A binder for this site has to satisfy two kinds of surface at once. Greasy and aromatic side chains need to be covered, while charged groups close by lose contact with water and want partners in return. The target is RsbW, a serine/threonine-protein kinase from Nocardia, and the binder is a small helical protein of 90 residues. Every structure and every binding outcome described here was computed, and none was measured.

Target sequence: MGEWTSQSSTETTTIGVRVPARLEQLTMLRALAETVALIADFAIDEVTDIRLALDEVATALILDAVPGSNIDCAFTYDENRMFVHVSSVATTESVVEQAGFGWHIVRTLTESIAAQQEPYDGALSGYPTVVDFTWVRGGADGG
Starting binder sequence: MTREEAEELADELADIAYDAQQKGDEKKLKKLHNKLKKLYEKLGYSGVDEYFNKYRNLPKEHIKYGFYGALRVLAKNGVKASEVKEAVNS

Predicted structure:
Amino acid sequence: MGEWTSQSSTETTTIGVRVPARLEQLTMLRALAETVALIADFAIDEVTDIRLALDEVATALILDAVPGSNIDCAFTYDENRMFVHVSSVATTESVVEQAGFGWHIVRTLTESIAAQQEPYDGALSGYPTVVDFTWVRGGADGG
Amino acid sequence: MTREEAEELADELADIAYDAQQKGDEKKLKKLHNKLKKLYEKLGYSGVDEYFNKYRNLPKEHIKYGFYGALRVLAKNGVKASEVKEAVNS
Repeated sequence: MGEWTSQSSTETTTIGVRVPARLEQLTMLRALAETVALIADFAIDEVTDIRLALDEVATALILDAVPGSNIDCAFTYDENRMFVHVSSVATTESVVEQAGFGWHIVRTLTESIAAQQEPYDGALSGYPTVVDFTWVRGGADGG
Repeated sequence: MTREEAEELADELADIAYDAQQKGDEKKLKKLHNKLKKLYEKLGYSGVDEYFNKYRNLPKEHIKYGFYGALRVLAKNGVKASEVKEAVNS
């Protein structure tokens, strides 16, 4: 037995980005979500929905972000799922309420979605905010 | 409707909405939104008008994503693309 055994990677792969929390960054964030989903070998229809879910979450966070702050997006995937972690510094508590129709869209598209927010942080002039959502490969389609 | 059908229909709706916005045709835009809203209200959803209006001044592709997301909700509820087309054209 003189040859090296190749270890199968059952570990997750993570790729992420930090950009200014501004609407003009949505084009890049969409492209990243699409590219990661394609690399992760999701079906084309799934890629479109993953990109849509990311777009809805990022739009909501950017619209409520403290001016001059950043938004962070991290995509973690394996052979079964993608986990998306989006964080920003929010000016209000509205994100954790998840009350608007846009949030309903994300809940409809994703396996799960959760939002968490820390108390107001004076040093950041806002509420540290995280939204996590999960997409399961071959997840339920309305058809 | 399928994901593909929803995407195609979202392109069509985005074209209609964007054209109305560029021309300042608020009446046509309201009419489109009201016709779509009825489909969601029958299923018990609210807030659809506010959702579409939030994205009006964004680039056209973002308007498409707004419609696509809304249509995916209808797809998950068993609504067919033909039903949406009939509602919009009524």

The target's surface is mostly helical. Its L23, L26, L52, L63, F101, I105 and L109 supply the greasy patches, R30 and R51 carry positive charge, and D45, D49, D55 and E56 carry negative charge. In the starting model, binder residues Y40, Y45, V48 and Y51 gathered around the target's F101, while binder R3 and R72 paired with its D49. Each trial below changed the working design, meaning the best version so far, and a mutation was kept only if it was predicted to improve binding.

The first trial was Y65W. Y65 sat in the binder's fourth helix and packed on the target's R30. The mutant was predicted to bind about as well as the starting design, so Y65 stayed. W65 covered R30 and also reached R51, and binder K54 formed a salt bridge with the target's E56. One large aromatic had replaced another, which may be why little changed.

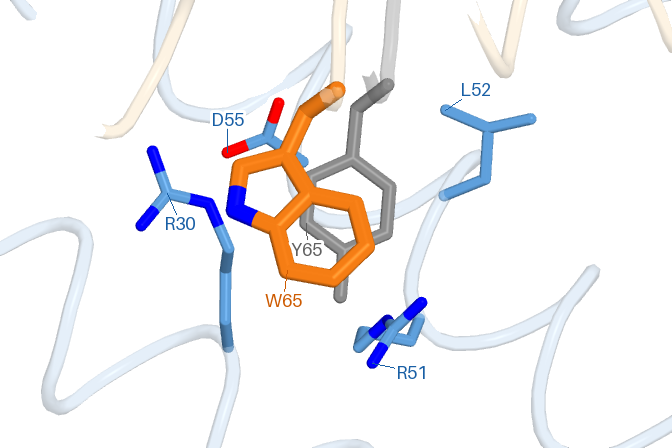
Y65W, with the old side chain in gray, the new one in orange and the target's R30, R51, L52 and D55 in blue. Dashes in these pictures mark polar contacts in a single prediction; the text follows the consensus of the predictions, so the two can differ.

Trial 2 was L58F, in the loop before the fourth helix, where binder L58 only grazed the target's L23. No real change in affinity was expected, and L58 was retained. F58 did pack on L23, and the K54 salt bridge with the target's E56 appeared here too. The added greasy contact was perhaps too peripheral to matter.

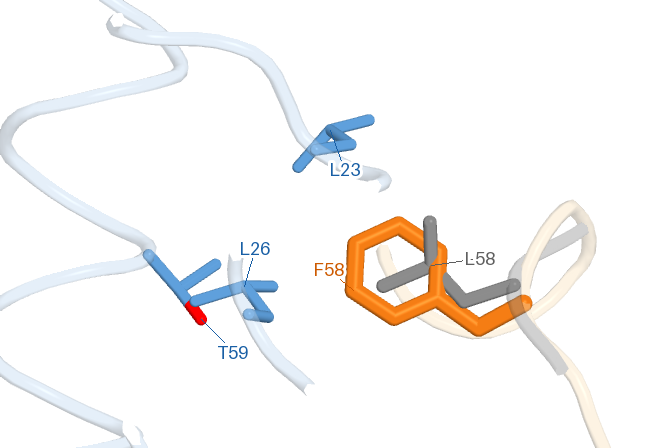
L58F beside the target's L23, L26 and T59.

Trial 3, K76F, was near the end of the fourth helix. The side chain of K76 packed on the target's T108 and hydrogen-bonded to the backbone of its A140. The mutant was predicted to bind about equally well, and K76 was kept. F76 still packed on T108 but could not make the hydrogen bond, so aromatic surface may have roughly made up for the lost polar contact.

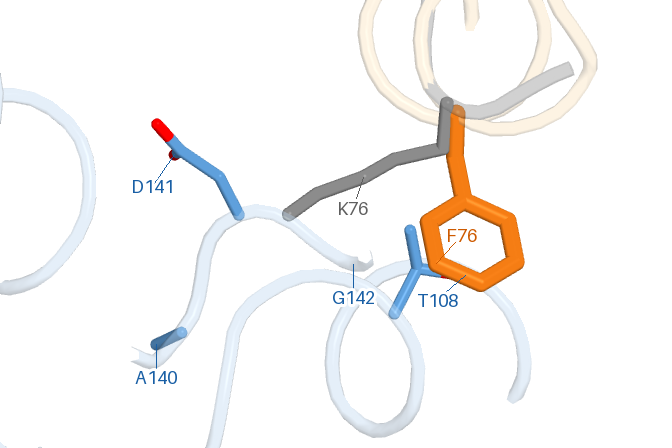
K76F near the target's T108, A140, D141 and G142.

Trial 4 was G47D, in the loop leading into the binder's third helix. G47, with no side chain, made only slight contact with the target's F101. This mutation was expected to enhance affinity, and D47 joined the working design. It packed on the target's G100, while elsewhere binder R3 packed on I44 and K76 formed a salt bridge with D49. A plausible reason is that a short side chain filled space that glycine had left empty, though the shifts elsewhere may have contributed.

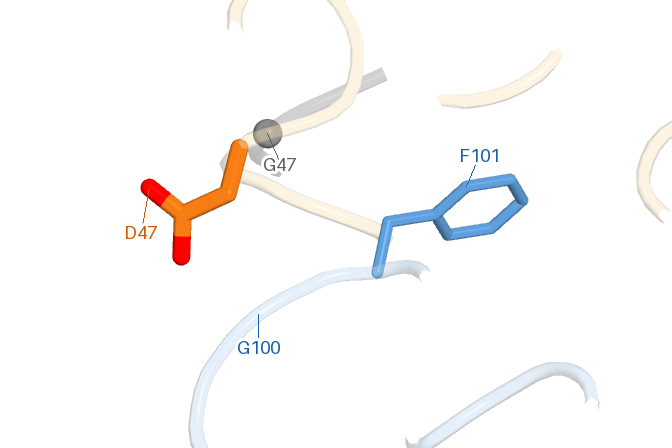
G47D beside the target's G100 and F101.

Trial 5 returned to position 65 with Y65T. In the working design, Y65 now packed on the target's R30, R51, L52 and D55. Threonine was predicted to bind far worse, so the tyrosine remained. T65 touched only L52, and the salt bridge between binder E61 and the target's R30 was lost as well. The small side chain probably could not cover the surface that the aromatic ring had covered.

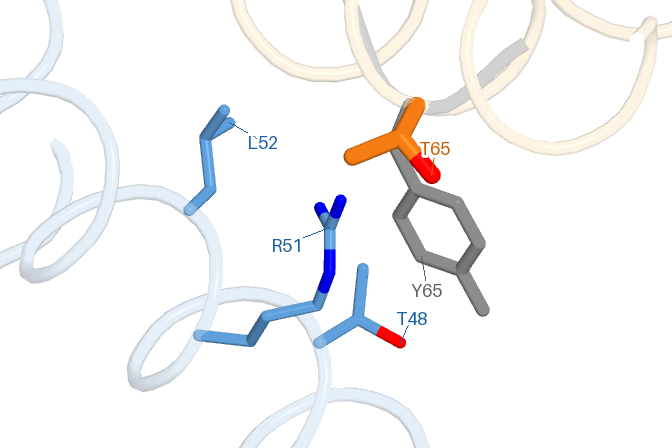
Y65T near the target's T48, R51 and L52, with the old binder laid onto the new pose.

Trial 6 was Y45L. Y45 lay in the loop before the third helix and packed on the target's F101 and H104. The mutation was expected to hurt, and it was dropped. L45 still packed on both residues, so the loss did not show in its own list of contacts. Elsewhere, R3 lost its packing on I44 and K76 its salt bridge with D49. One possible reason is that leucine lacks the aromatic ring that suits a phenylalanine and a histidine.

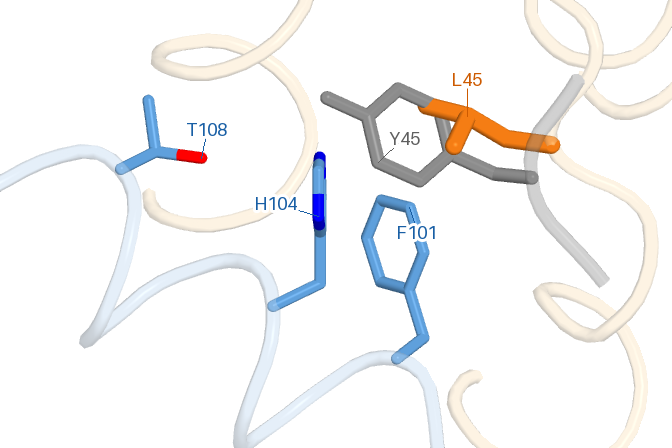
Y45L beside the target's F101, H104 and T108.

Trial 7, R3K, kept the positive charge but changed the group that carried it. In the binder's first helix, R3 packed on the target's I44, D45 and T48 and formed a salt bridge with D45. Lysine was predicted to bind far worse, and R3 stayed in place. K3 paired with D49 instead, its side chain hydrogen-bonded to the backbone of D45, and it packed only on T48. Charge alone was evidently not enough in the model; arginine's larger, flatter end group may be better at packing and pairing together.

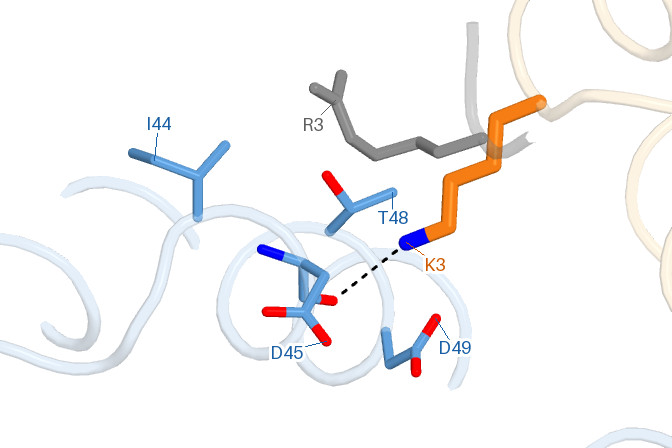
R3K among the target's I44, D45, T48 and D49.

Trial 8 tried Y45I, replacing the same tyrosine, which packed on the target's F101 and H104, with a branched greasy residue. Affinity was expected to fall sharply, and Y45 was kept. I45 held on to F101 but lost H104. Binder E7 gained a salt bridge with the target's R51, which did not rescue the design. As with leucine, the missing aromatic ring is the likely problem.

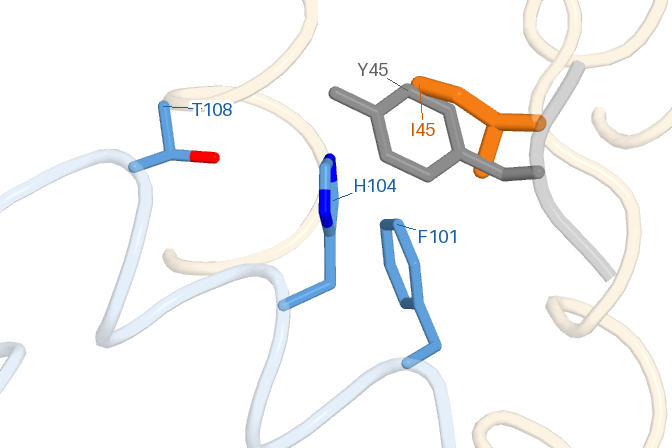
Y45I beside the target's F101, H104 and T108.

Trial 9 was V48I, a small enlargement in the third helix, where V48 packed on the target's F101. The mutant was predicted to bind worse, and the valine was retained. I48 packed on F101 just as before, and binder D47 even gained a hydrogen bond to H104. Against that, R3 lost I44, Y65 lost L52 and A70 lost F101. The extra bulk may have disturbed a close fit, but the contacts do not settle the matter.

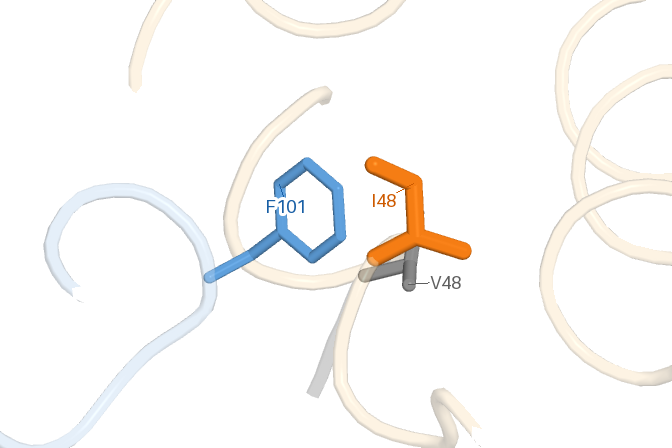
V48I against the target's F101.

Trial 10 was R72L. In the fourth helix, R72 formed a salt bridge with the target's D49 and packed on L52. Leucine was expected to reduce affinity, so the working design was unchanged. L72 packed on L52 and L109, a fully greasy set of contacts, but it could not pair with D49. R3 turned to D49 instead, giving up its packing on I44 and T48. Losing a positive charge beside an acid probably cost more than the new greasy contact returned.

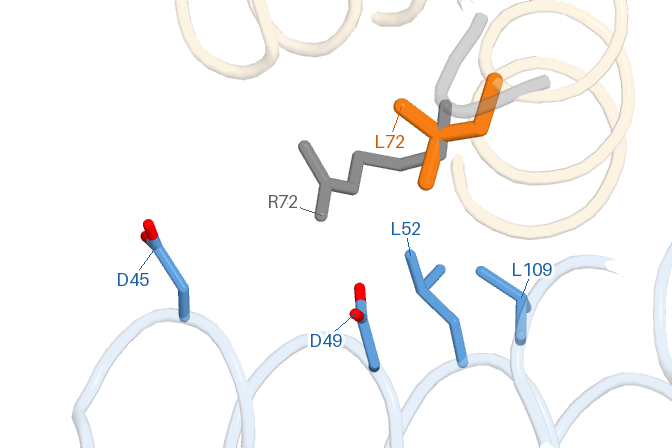
R72L near the target's D45, D49, L52 and L109.

Trial 11 was E61I, at the start of the fourth helix, where E61 formed a salt bridge with the target's R30. The predicted affinity was much the same, and E61 stayed. I61 made only slight contact with R30, while binder H62 picked up packing on L23. This salt bridge seems to have been worth little by itself, perhaps because exposed charges are already well served by water.

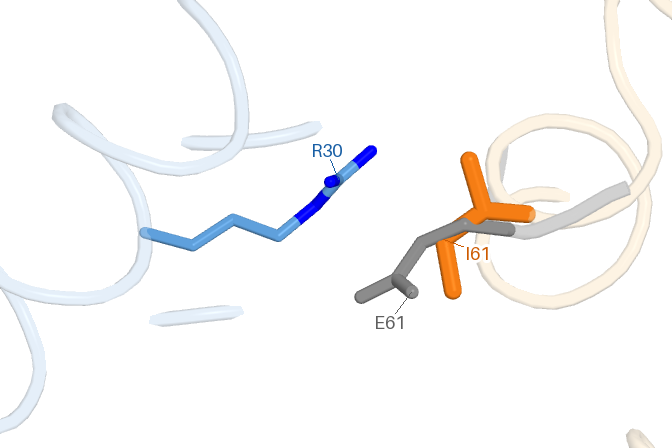
E61I beside the target's R30.

Trial 12 was D47E, which lengthened the acid that packed on the target's G100. The longer side chain was predicted to bind worse, and D47 remained. E47 only skimmed G100 and F101, and binder R3 and V73 lost their packing on I44 and T108. Since the charge was the same, the likely difference is size: the shorter acid fitted this spot better.

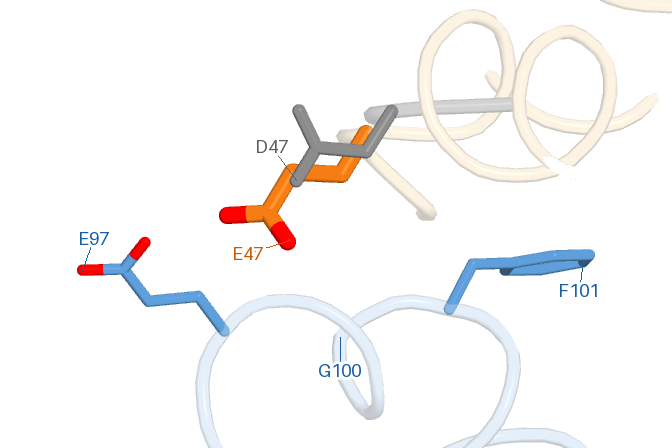
D47E near the target's E97, G100 and F101.

Trial 13, R72F, put an aromatic where R72 paired with the target's D49 and packed on L52. This was also expected to hurt, and R72 was kept. F72 packed on D49 and L109, and R3 again moved to pair with D49, losing I44. An aromatic ring could touch the acid but not neutralize it, which matches the result with leucine.

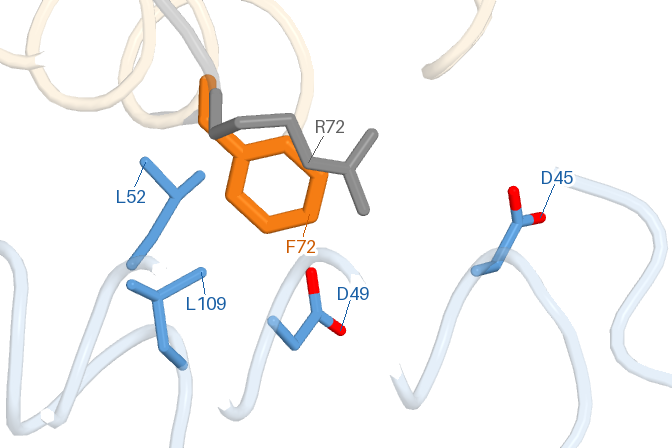
R72F near the target's D45, D49, L52 and L109.

Trial 14 was Y65I, at the tyrosine that packed on the target's R30, R51, L52 and D55. It was predicted to bind far worse, and Y65 was retained. I65 kept only L52, and the salt bridge between K76 and D49 disappeared. Greasy character did not stand in for the broad aromatic surface.

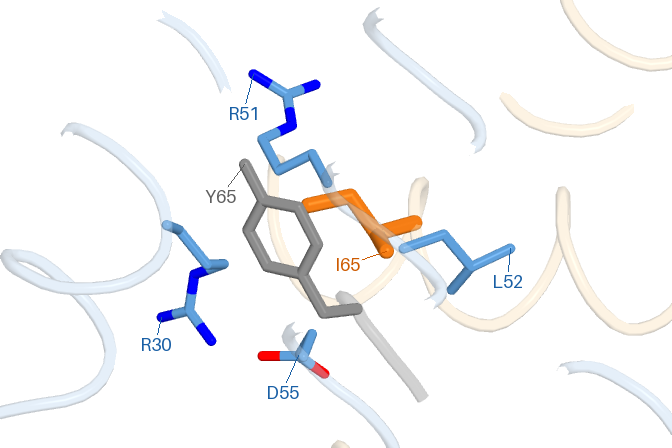
Y65I among the target's R30, R51, L52 and D55.

Trial 15 was Y51W, in the third helix. Y51 hydrogen-bonded to the target's E56 and packed on E56, F101, G102 and I105. Tryptophan was expected to help, and W51 entered the working design. It kept the hydrogen bond to E56 and the packing on F101 and I105, while binder Y55 gained packing on E56. A larger aromatic that can still hydrogen-bond plausibly suits a spot where greasy residues meet an acid.

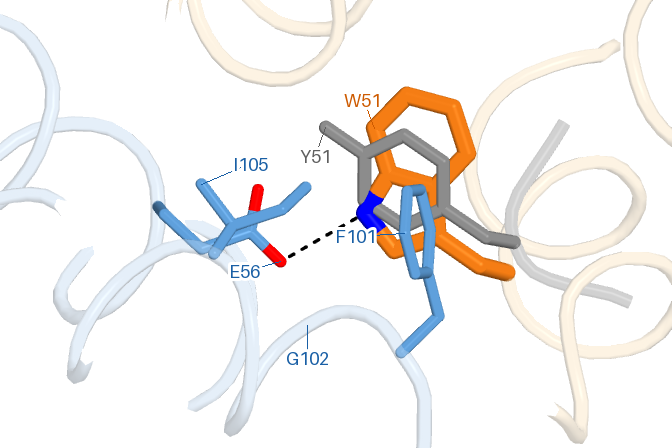
Y51W beside the target's E56, F101, G102 and I105.

Trial 16 was G69K, in the fourth helix, where G69 made only slight contact with the target's L52 and I105. The lysine was predicted to bind better, and it was carried forward. K69 packed on L52, E56 and I105 and formed salt bridges with D55 and E56, although Y68 and A70 each lost a contact. A positive charge facing two acids is the likeliest reason.

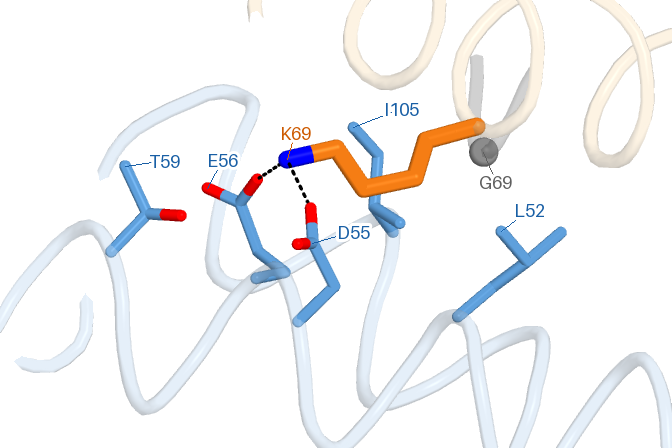
G69K among the target's L52, D55, E56, T59 and I105.

The best design therefore carried G47D + Y51W + G69K, and was predicted to bind far better than the starting one.

Final binder sequence: MTREEAEELADELADIAYDAQQKGDEKKLKKLHNKLKKLYEKLGYSDVDEWFNKYRNLPKEHIKYGFYKALRVLAKNGVKASEVKEAVNS

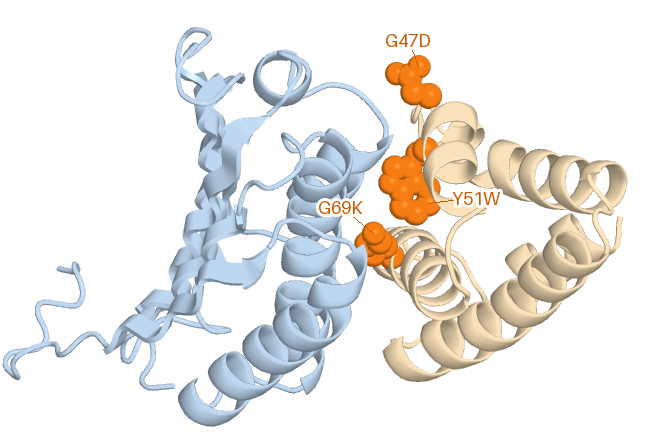
The whole complex, with the target in pale blue, the binder in pale orange and the side chains that differ from the start as orange spheres.

What did this target want from a binder? Around its F101, H104 and I105, the predictions favored aromatics: tyrosine at 45, where leucine and isoleucine both fell short, and tryptophan at 51. Position 48 favored valine over the bulkier isoleucine. Position 65 needed a broad aromatic, tyrosine or tryptophan, to cover R30, R51 and L52. The acids called for positive charge: arginine at 3, which lysine did not replace, arginine at 72, and lysine at 69 facing D55 and E56. At 47, a short acid beside G100 was favored over both glycine and a longer acid. Positions 58, 61 and 76 tolerated the one change tried at each. The things to avoid were small or merely greasy side chains in place of the key tyrosines, and uncharged ones in place of R72. A new contact was no guarantee of a gain, since several mutations added one and were still predicted to bind no better.